Mutations in a minibinder directed at the phosphocarrier protein HPr

The target is the phosphocarrier protein HPr from Microbacteriaceae.

Target sequence: METSEGVDVISAEVIVGSKSGLHARPAAMVVALAGTLDPPVTLRKPDGLAVNARSIVKVLSQNFCYGDLVVVEATGDGAEDSVREMAELVARELEEDDAIVDAIEASD

Starting binder sequence: SNEVDYEALAKRFAKNEERLREFLIVIKEQRKERGYLSDDERELLRRILKYVEENGIGSEKIKKLIIELLNQ

Here is the predicted structure of the unmutated complex.
Amino acid sequence: METSEGVDVISAEVIVGSKSGLHARPAAMVVALAGTLDPPVTLRKPDGLAVNARSIVKVLSQNFCYGDLVVVEATGDGAEDSVREMAELVARELEEDDAIVDAIEASD
Amino acid sequence: SNEVDYEALAKRFAKNEERLREFLIVIKEQRKERGYLSDDERELLRRILKYVEENGIGSEKIKKLIIELLNQ
Repeated sequence: METSEGVDVISAEVIVGSKSGLHARPAAMVVALAGTLDPPVTLRKPDGLAVNARSIVKVLSQNFCYGDLVVVEATGDGAEDSVREMAELVARELEEDDAIVDAIEASD
Repeated sequence: SNEVDYEALAKRFAKNEERLREFLIVIKEQRKERGYLSDDERELLRRILKYVEENGIGSEKIKKLIIELLNQ
């Protein structure tokens, strides 16, 4: 059953800028930002279904790779800011640290 | 789809130990910050561990980390 009722959807298309895609550290940064955004945002591929950007598992399930087009969407007051902030983050080179391997080996 | 295909995602991680390692560090950090793992994070970890064990892949350190995360 369709539930769309003419709600203004704010969206932006952005290219994934992280060379590793939205995996590991970049995905964690996306999820962290998503948790601070009001209204909340969703992410999707152009032909795909939207997922809640606050869930790292759902973000990872999308398999957003370097150079992929991501559609960032939100509705409600402040959606323009939410979408802009997330799109800017997704477009950045979110460097993973080569020392991540050492962190696993030093885990408490 | 909106539903997570846990089998496909777990297989993808199990076949790429570098990405799995990076993911586990992220999950460990998130648990430390939040104090818990979500149900879908736990389910994904279980599926990864099962796949890794069934196929005899992954380092012992990686498998131990997954088990530790699930037991906390």

All structures and outcomes described here are computational predictions, and none has been measured in an assay.

The first mutant combines E22Y in binder helix 2 with I62A in helix 4, and it ranks worse than the starting design. E22 lies against target A24 and I100, whereas the tyrosine meets A24, R25 and V101. Binder R12 also loses its packing against target N63. Position 62 has no steady target contact in either form, so any cost of the alanine may come from weaker packing within the binder.

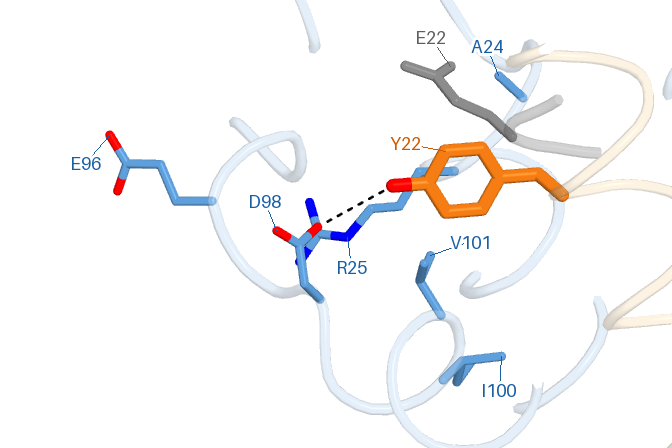
E22Y near target A24, R25, I100 and V101, with the old side chain gray, the new one orange and target residues blue. The close-ups each come from a single predicted structure, whose polar contacts are dashed; a bond that most other predictions lack is treated as absent in the text.

Pairing E22Y with R19M, also in helix 2, improves the modelled interface greatly. The methionine gives up the arginine's hydrogen bond to target H23, but still rests on that residue and reaches L60 as well. Y22 spreads over target A24, R25, A28 and V101, and binder V4, E18 and F23 gain contacts with S61, A24 and V57, respectively. Replacing charged side chains with largely nonpolar ones plausibly suits this hydrophobic surface, although neither mutation is tested alone. This mutant becomes the parent.

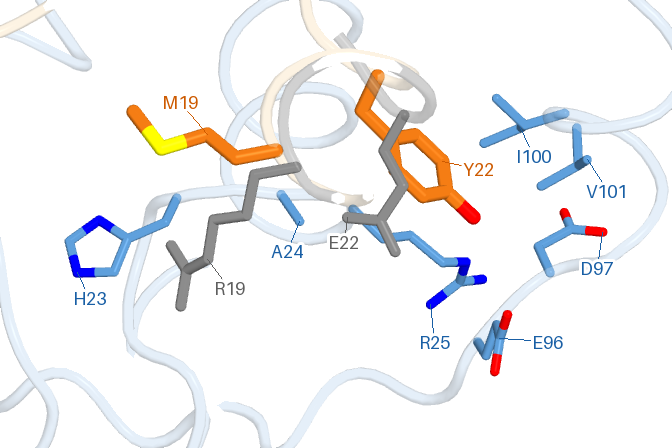
R19M and E22Y beside target H23, A24, R25 and V101.

With I25F and V26I in helix 2, the design falls far behind the parent in the prediction. F25 adds target I100 and A103 to the contact with I104, and I26 adds V31 to A28 and I56. The larger side chains thus touch more of the target without benefit. They may hold the helix in a less favorable position, since binder M19 replaces E18 against target A24.

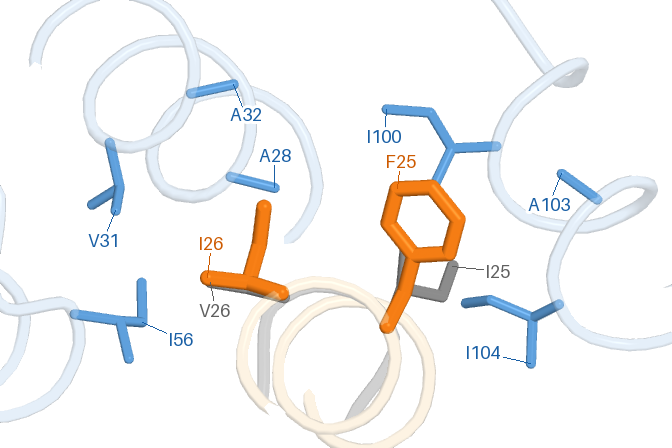
I25F and V26I among target A28, V31, I56, I100, A103 and I104.

A mutant carrying I25W and V26I together with E41V in helix 3 also ranks far worse. No reliable binding arrangement emerges, so its contacts cannot be read. In the parent, these positions meet target I104, the A28 and I56 pair, and V57, respectively. Crowding along helix 2 is again possible, but cannot be separated from the loss of the glutamate.

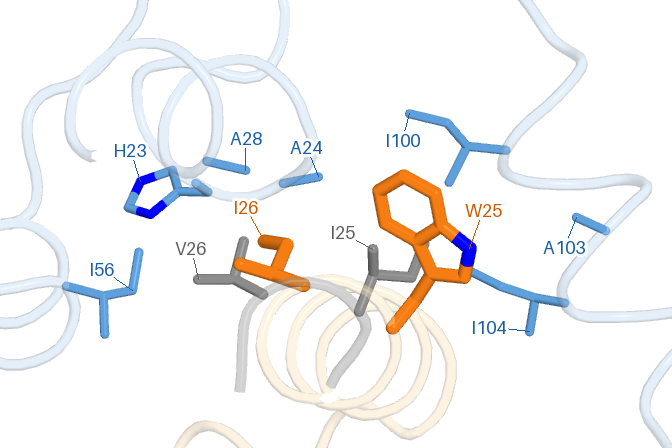
I25W and V26I with target A28, I56, I100 and I104.

F23I and Q30H, both in helix 2, are predicted to destabilize the complex strongly. The phenylalanine spans target I56, V57 and L60, of which the smaller isoleucine retains only L60. Q30 forms a hydrogen bond to the backbone of target R54, whereas histidine only grazes R54 and V31. Binder M19 also leaves target L60, and Y22 leaves A28. Poorer hydrophobic coverage and the missing polar anchor could both contribute.

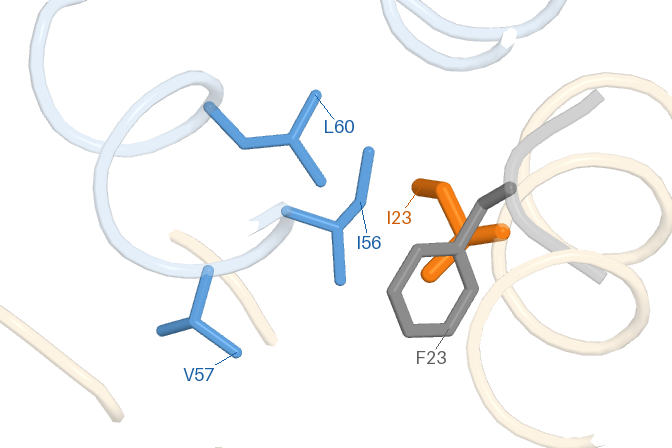
F23I facing target I56, V57 and L60.

The modelled interface deteriorates with K28R in helix 2 and E41D in helix 3, although both conserve charge. The lysine's salt bridge to target D108 disappears, leaving the arginine in marginal contact with I104. The shorter aspartate only brushes target I56 and V57, where glutamate sits against V57. Side-chain length and shape therefore appear to matter at one or both positions.

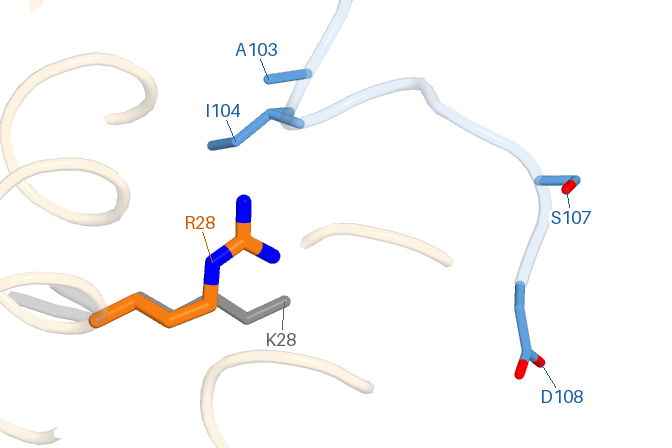
K28R near target I104 and D108.

Combining S1E at the N terminus, V26A in helix 2 and K61Q in helix 4 gives a mutant that ranks far worse and cannot be placed on the target with confidence. Of the original residues, only V26 makes steady contact, with target A28 and I56. A gap left by alanine is the most direct explanation, though the two changes in charge may play a part.

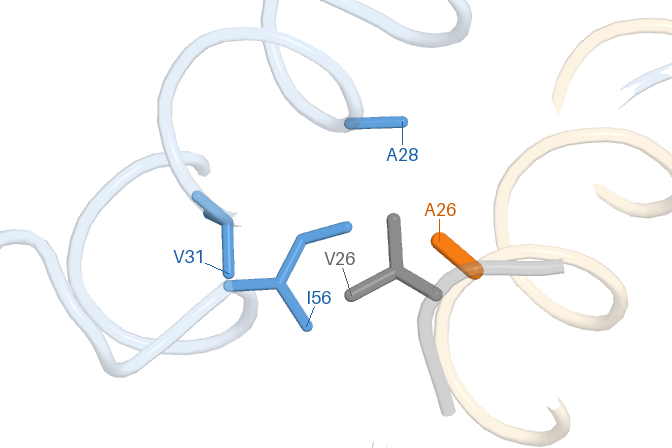
V26A beside target A28, V31 and I56.

Q30A in helix 2, with S38T in the following loop, comes out far behind in the prediction. Alanine cannot reproduce the glutamine's hydrogen bond to the target R54 backbone, and position 38 makes no steady contact before or after. Binder E18, M19 and I27 also lose contact with target A24, H23 and I56, respectively. Together with the Q30H mutant, this suggests that the glutamine helps to seat the whole helix.

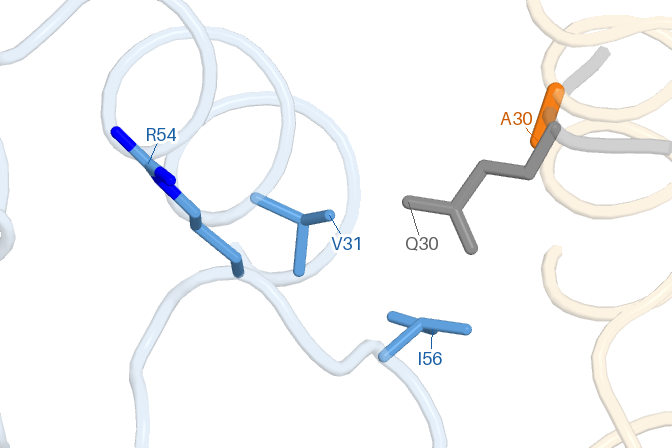
Q30A near target V31, R54 and I56.

Introducing F23W, L24F and V26I into helix 2 is predicted to destabilize the complex severely, and no dependable model of the interface results. In the parent, F23 and V26 lie against neighboring hydrophobic surfaces that share target I56, while L24 has no steady target contact. The added bulk could overfill the interface or disturb the binder's own packing.

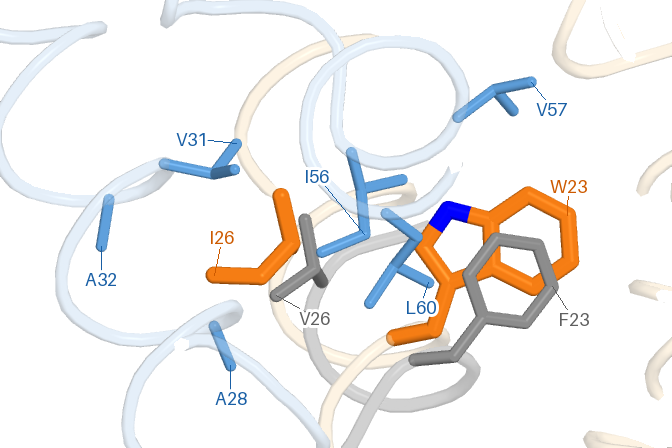
F23W and V26I with target A28, I56, V57 and L60.

The mutant with R12H in helix 1, D40E in helix 3 and L65F in helix 4 ranks far worse, and its position on the target is uncertain. The parent's R12 forms hydrogen bonds to target H23, N63 and the L60 backbone, a network that the shorter histidine is unlikely to span. D40 rests on target V57 and forms a salt bridge with K58, which a longer acid might misalign. L65 makes no steady target contact, and the three effects cannot be separated.

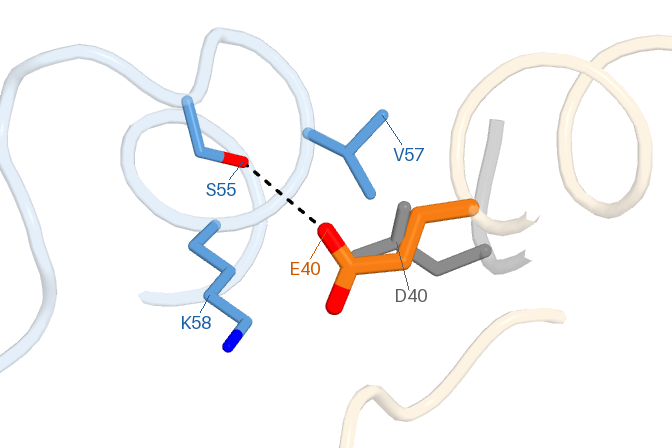
D40E beside target S55, V57 and K58.

V4I in the N-terminal loop, V26T in helix 2 and L65T in helix 4 leave the ranking essentially unchanged, and the parent is retained. I4 keeps target V57 and S61 but loses K58, while T26 keeps I56 and exchanges A28 for V31. Position 65 remains without a steady contact, and binder Y22 and I25 let go of target V101 and I104. Threonine is branched like valine and similar in size, which may explain why it is tolerated.

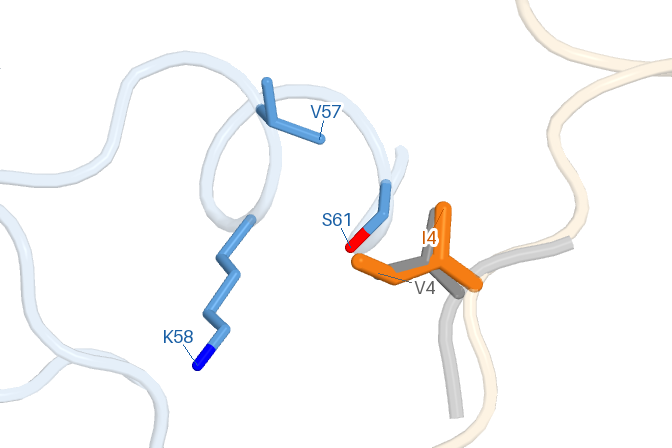
V4I against target V57, K58 and S61.

When V26T is instead accompanied by I27V in helix 2 and V52F in helix 3, the mutant ranks better and becomes the new parent. T26 again meets target V31 and I56, the shorter V27 largely withdraws from I56, and binder V4 loses target S61. Position 52 has no steady target contact with either side chain. The contacts do not explain the gain, which might reflect packing within the binder or easier seating of helix 2.

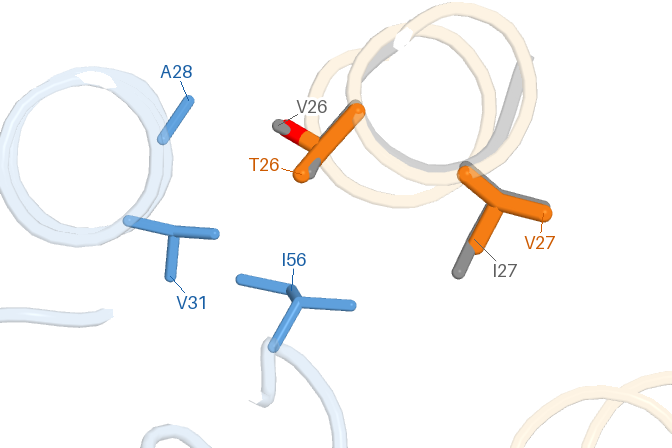
V26T and I27V near target A28, V31 and I56, with the old binder laid onto the new pose.

On this parent, S1V at the N terminus and E29N in helix 2 come out behind in the prediction. Residue 1 only skims target L49 in both forms, and residue 29 has no steady contact in either. The removal of a negative charge or asparagine's lower helix propensity could matter, but the contacts offer no explanation.

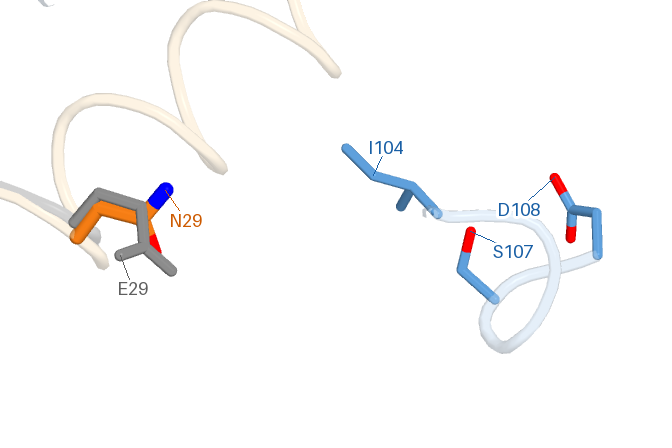
E29N with target I104, S107 and D108.

E18T in helix 2, with E41I and L44R in helix 3, ranks far worse and yields no trustworthy arrangement of the complex. In the parent, E18 touches target A24, and both E41 and L44 lie against V57. Arginine would bring a positive charge to this nonpolar contact, close to target K58, which is a plausible source of the loss.

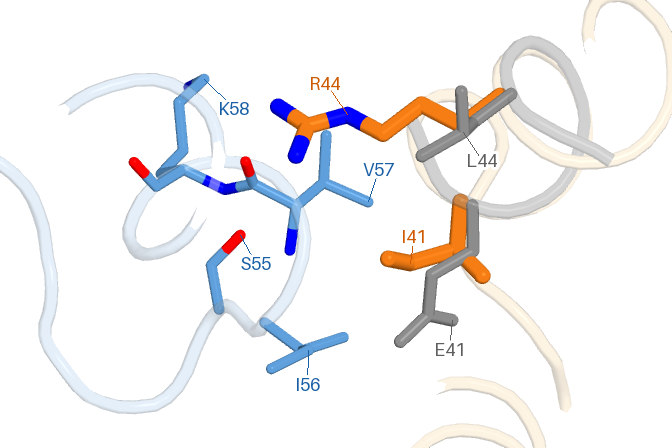
E41I and L44R near target I56, V57 and K58, with the mutant laid onto the parent's pose.

Placing L44R alongside R12V in helix 1 and E29D in helix 2 is likewise predicted to destabilize the complex greatly, with no well-defined binding mode. The valine side chain cannot supply the hydrogen bonds that R12 makes to target H23, N63 and the L60 backbone. E29 has no steady contact to lose, but the leucine against target V57 is again removed, so R12V cannot be held solely responsible.

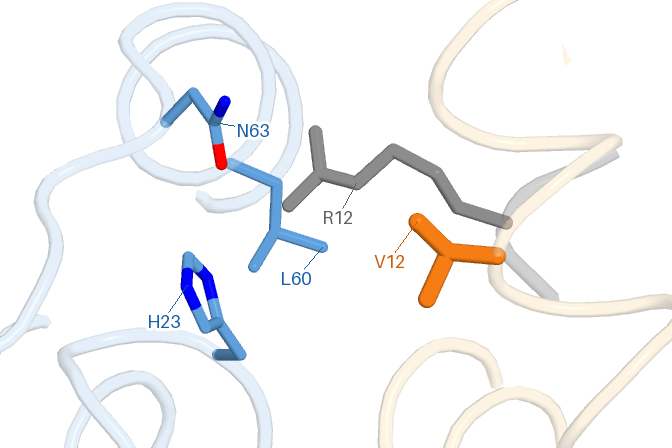
R12V near target H23, L60 and N63, with the mutant laid onto the parent's pose.

With N2Y in the N-terminal loop and E18D in helix 2, the mutant comes out level with the parent, which is kept. N2 touches only target L49, whereas tyrosine also covers V51, K58, S61 and Q62, with hydrogen bonds to S61 and the backbone of S61 and Q62. D18, however, nearly loses target A24, and binder V4 loses K58. Gains and losses may cancel, or contacts made by a flexible terminus may count for little.

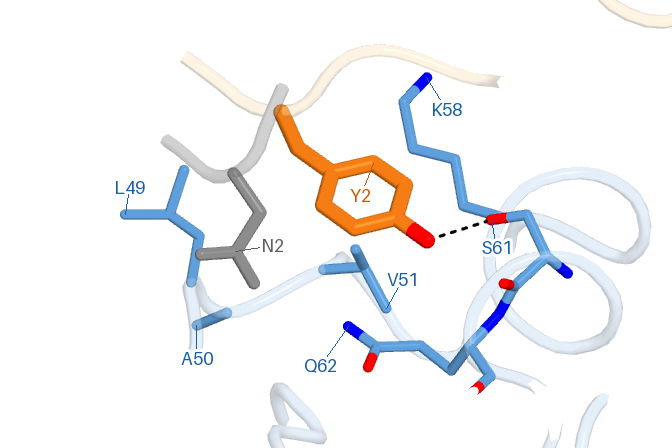
N2Y among target L49, V51, K58, S61 and Q62.

The modelled interface deteriorates sharply with M19L and K32M in helix 2 and L44P in helix 3. L19 retains target H23 and L60 and adds A24, position 32 has no steady contact before or after, and P44 still touches V57. The losses appear in helix 1, where L9 leaves target L60 and S61 and R12 loses its hydrogen bond to N63. Proline may distort helix 3 and shift the bundle, although the leucine at 19 could also displace its neighbors.

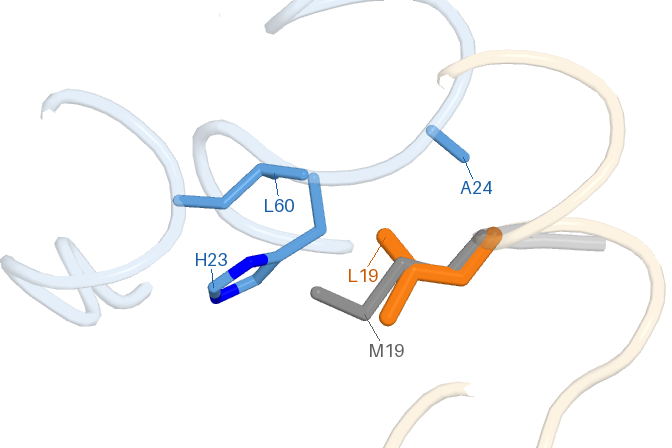
M19L beside target H23, A24 and L60, with the old binder laid onto the new pose.

N2P in the N-terminal loop, combined with L44R in helix 3, ranks far worse, and the prediction settles on no reliable complex. The parent's N2 meets target L49 and its L44 meets V57. Every mutant containing L44R has this outcome, which points to the arginine, though it is never tested alone.

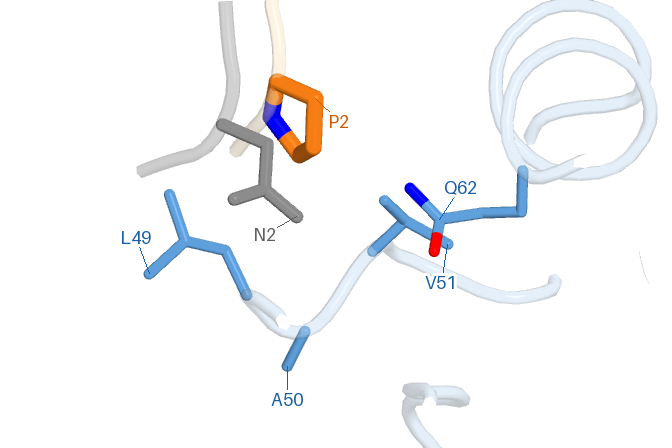
N2P near target L49, V51 and Q62.

The best design overall carries R19M, E22Y, V26T, I27V and V52F. It ranks far better than the starting design, and its interface is predicted with confidence.

Final binder sequence: SNEVDYEALAKRFAKNEEMLRYFLITVKEQRKERGYLSDDERELLRRILKYFEENGIGSEKIKKLIIELLNQ

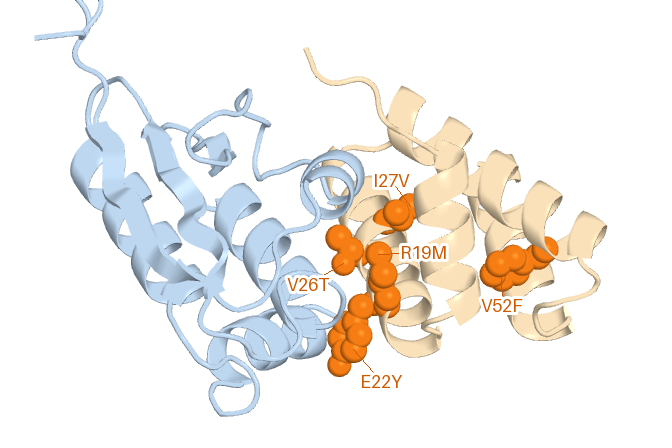
The final complex, with the target pale blue, the binder pale orange and side chains that differ from the start shown as orange spheres.

The predictions favor a binder that covers the target's hydrophobic I56, V57 and L60 with well-fitted nonpolar side chains. Binder L9, F13, M19 and F23 gather around L60, with F23 also reaching I56, while V4, L44 and the long side chain of E41 meet V57. Methionine at 19 and tyrosine at 22 together suit the surface formed by target H23, A24, R25 and A28. Position 26, facing target I56, appears to need a small branched residue such as threonine or valine. The favored polar anchors are binder R12 to target H23, N63 and the L60 backbone, Q30 to the R54 backbone, and D40 to K58.

The predictions disfavor mutants that add bulk at binder positions 23, 25 or 26, shrink F23, reduce position 26 to alanine, replace R12 or Q30, or put arginine or proline at 44. These preferences are inferred from combined mutations, but they suggest that fit and well-placed polar groups matter more to this target than additional contact alone.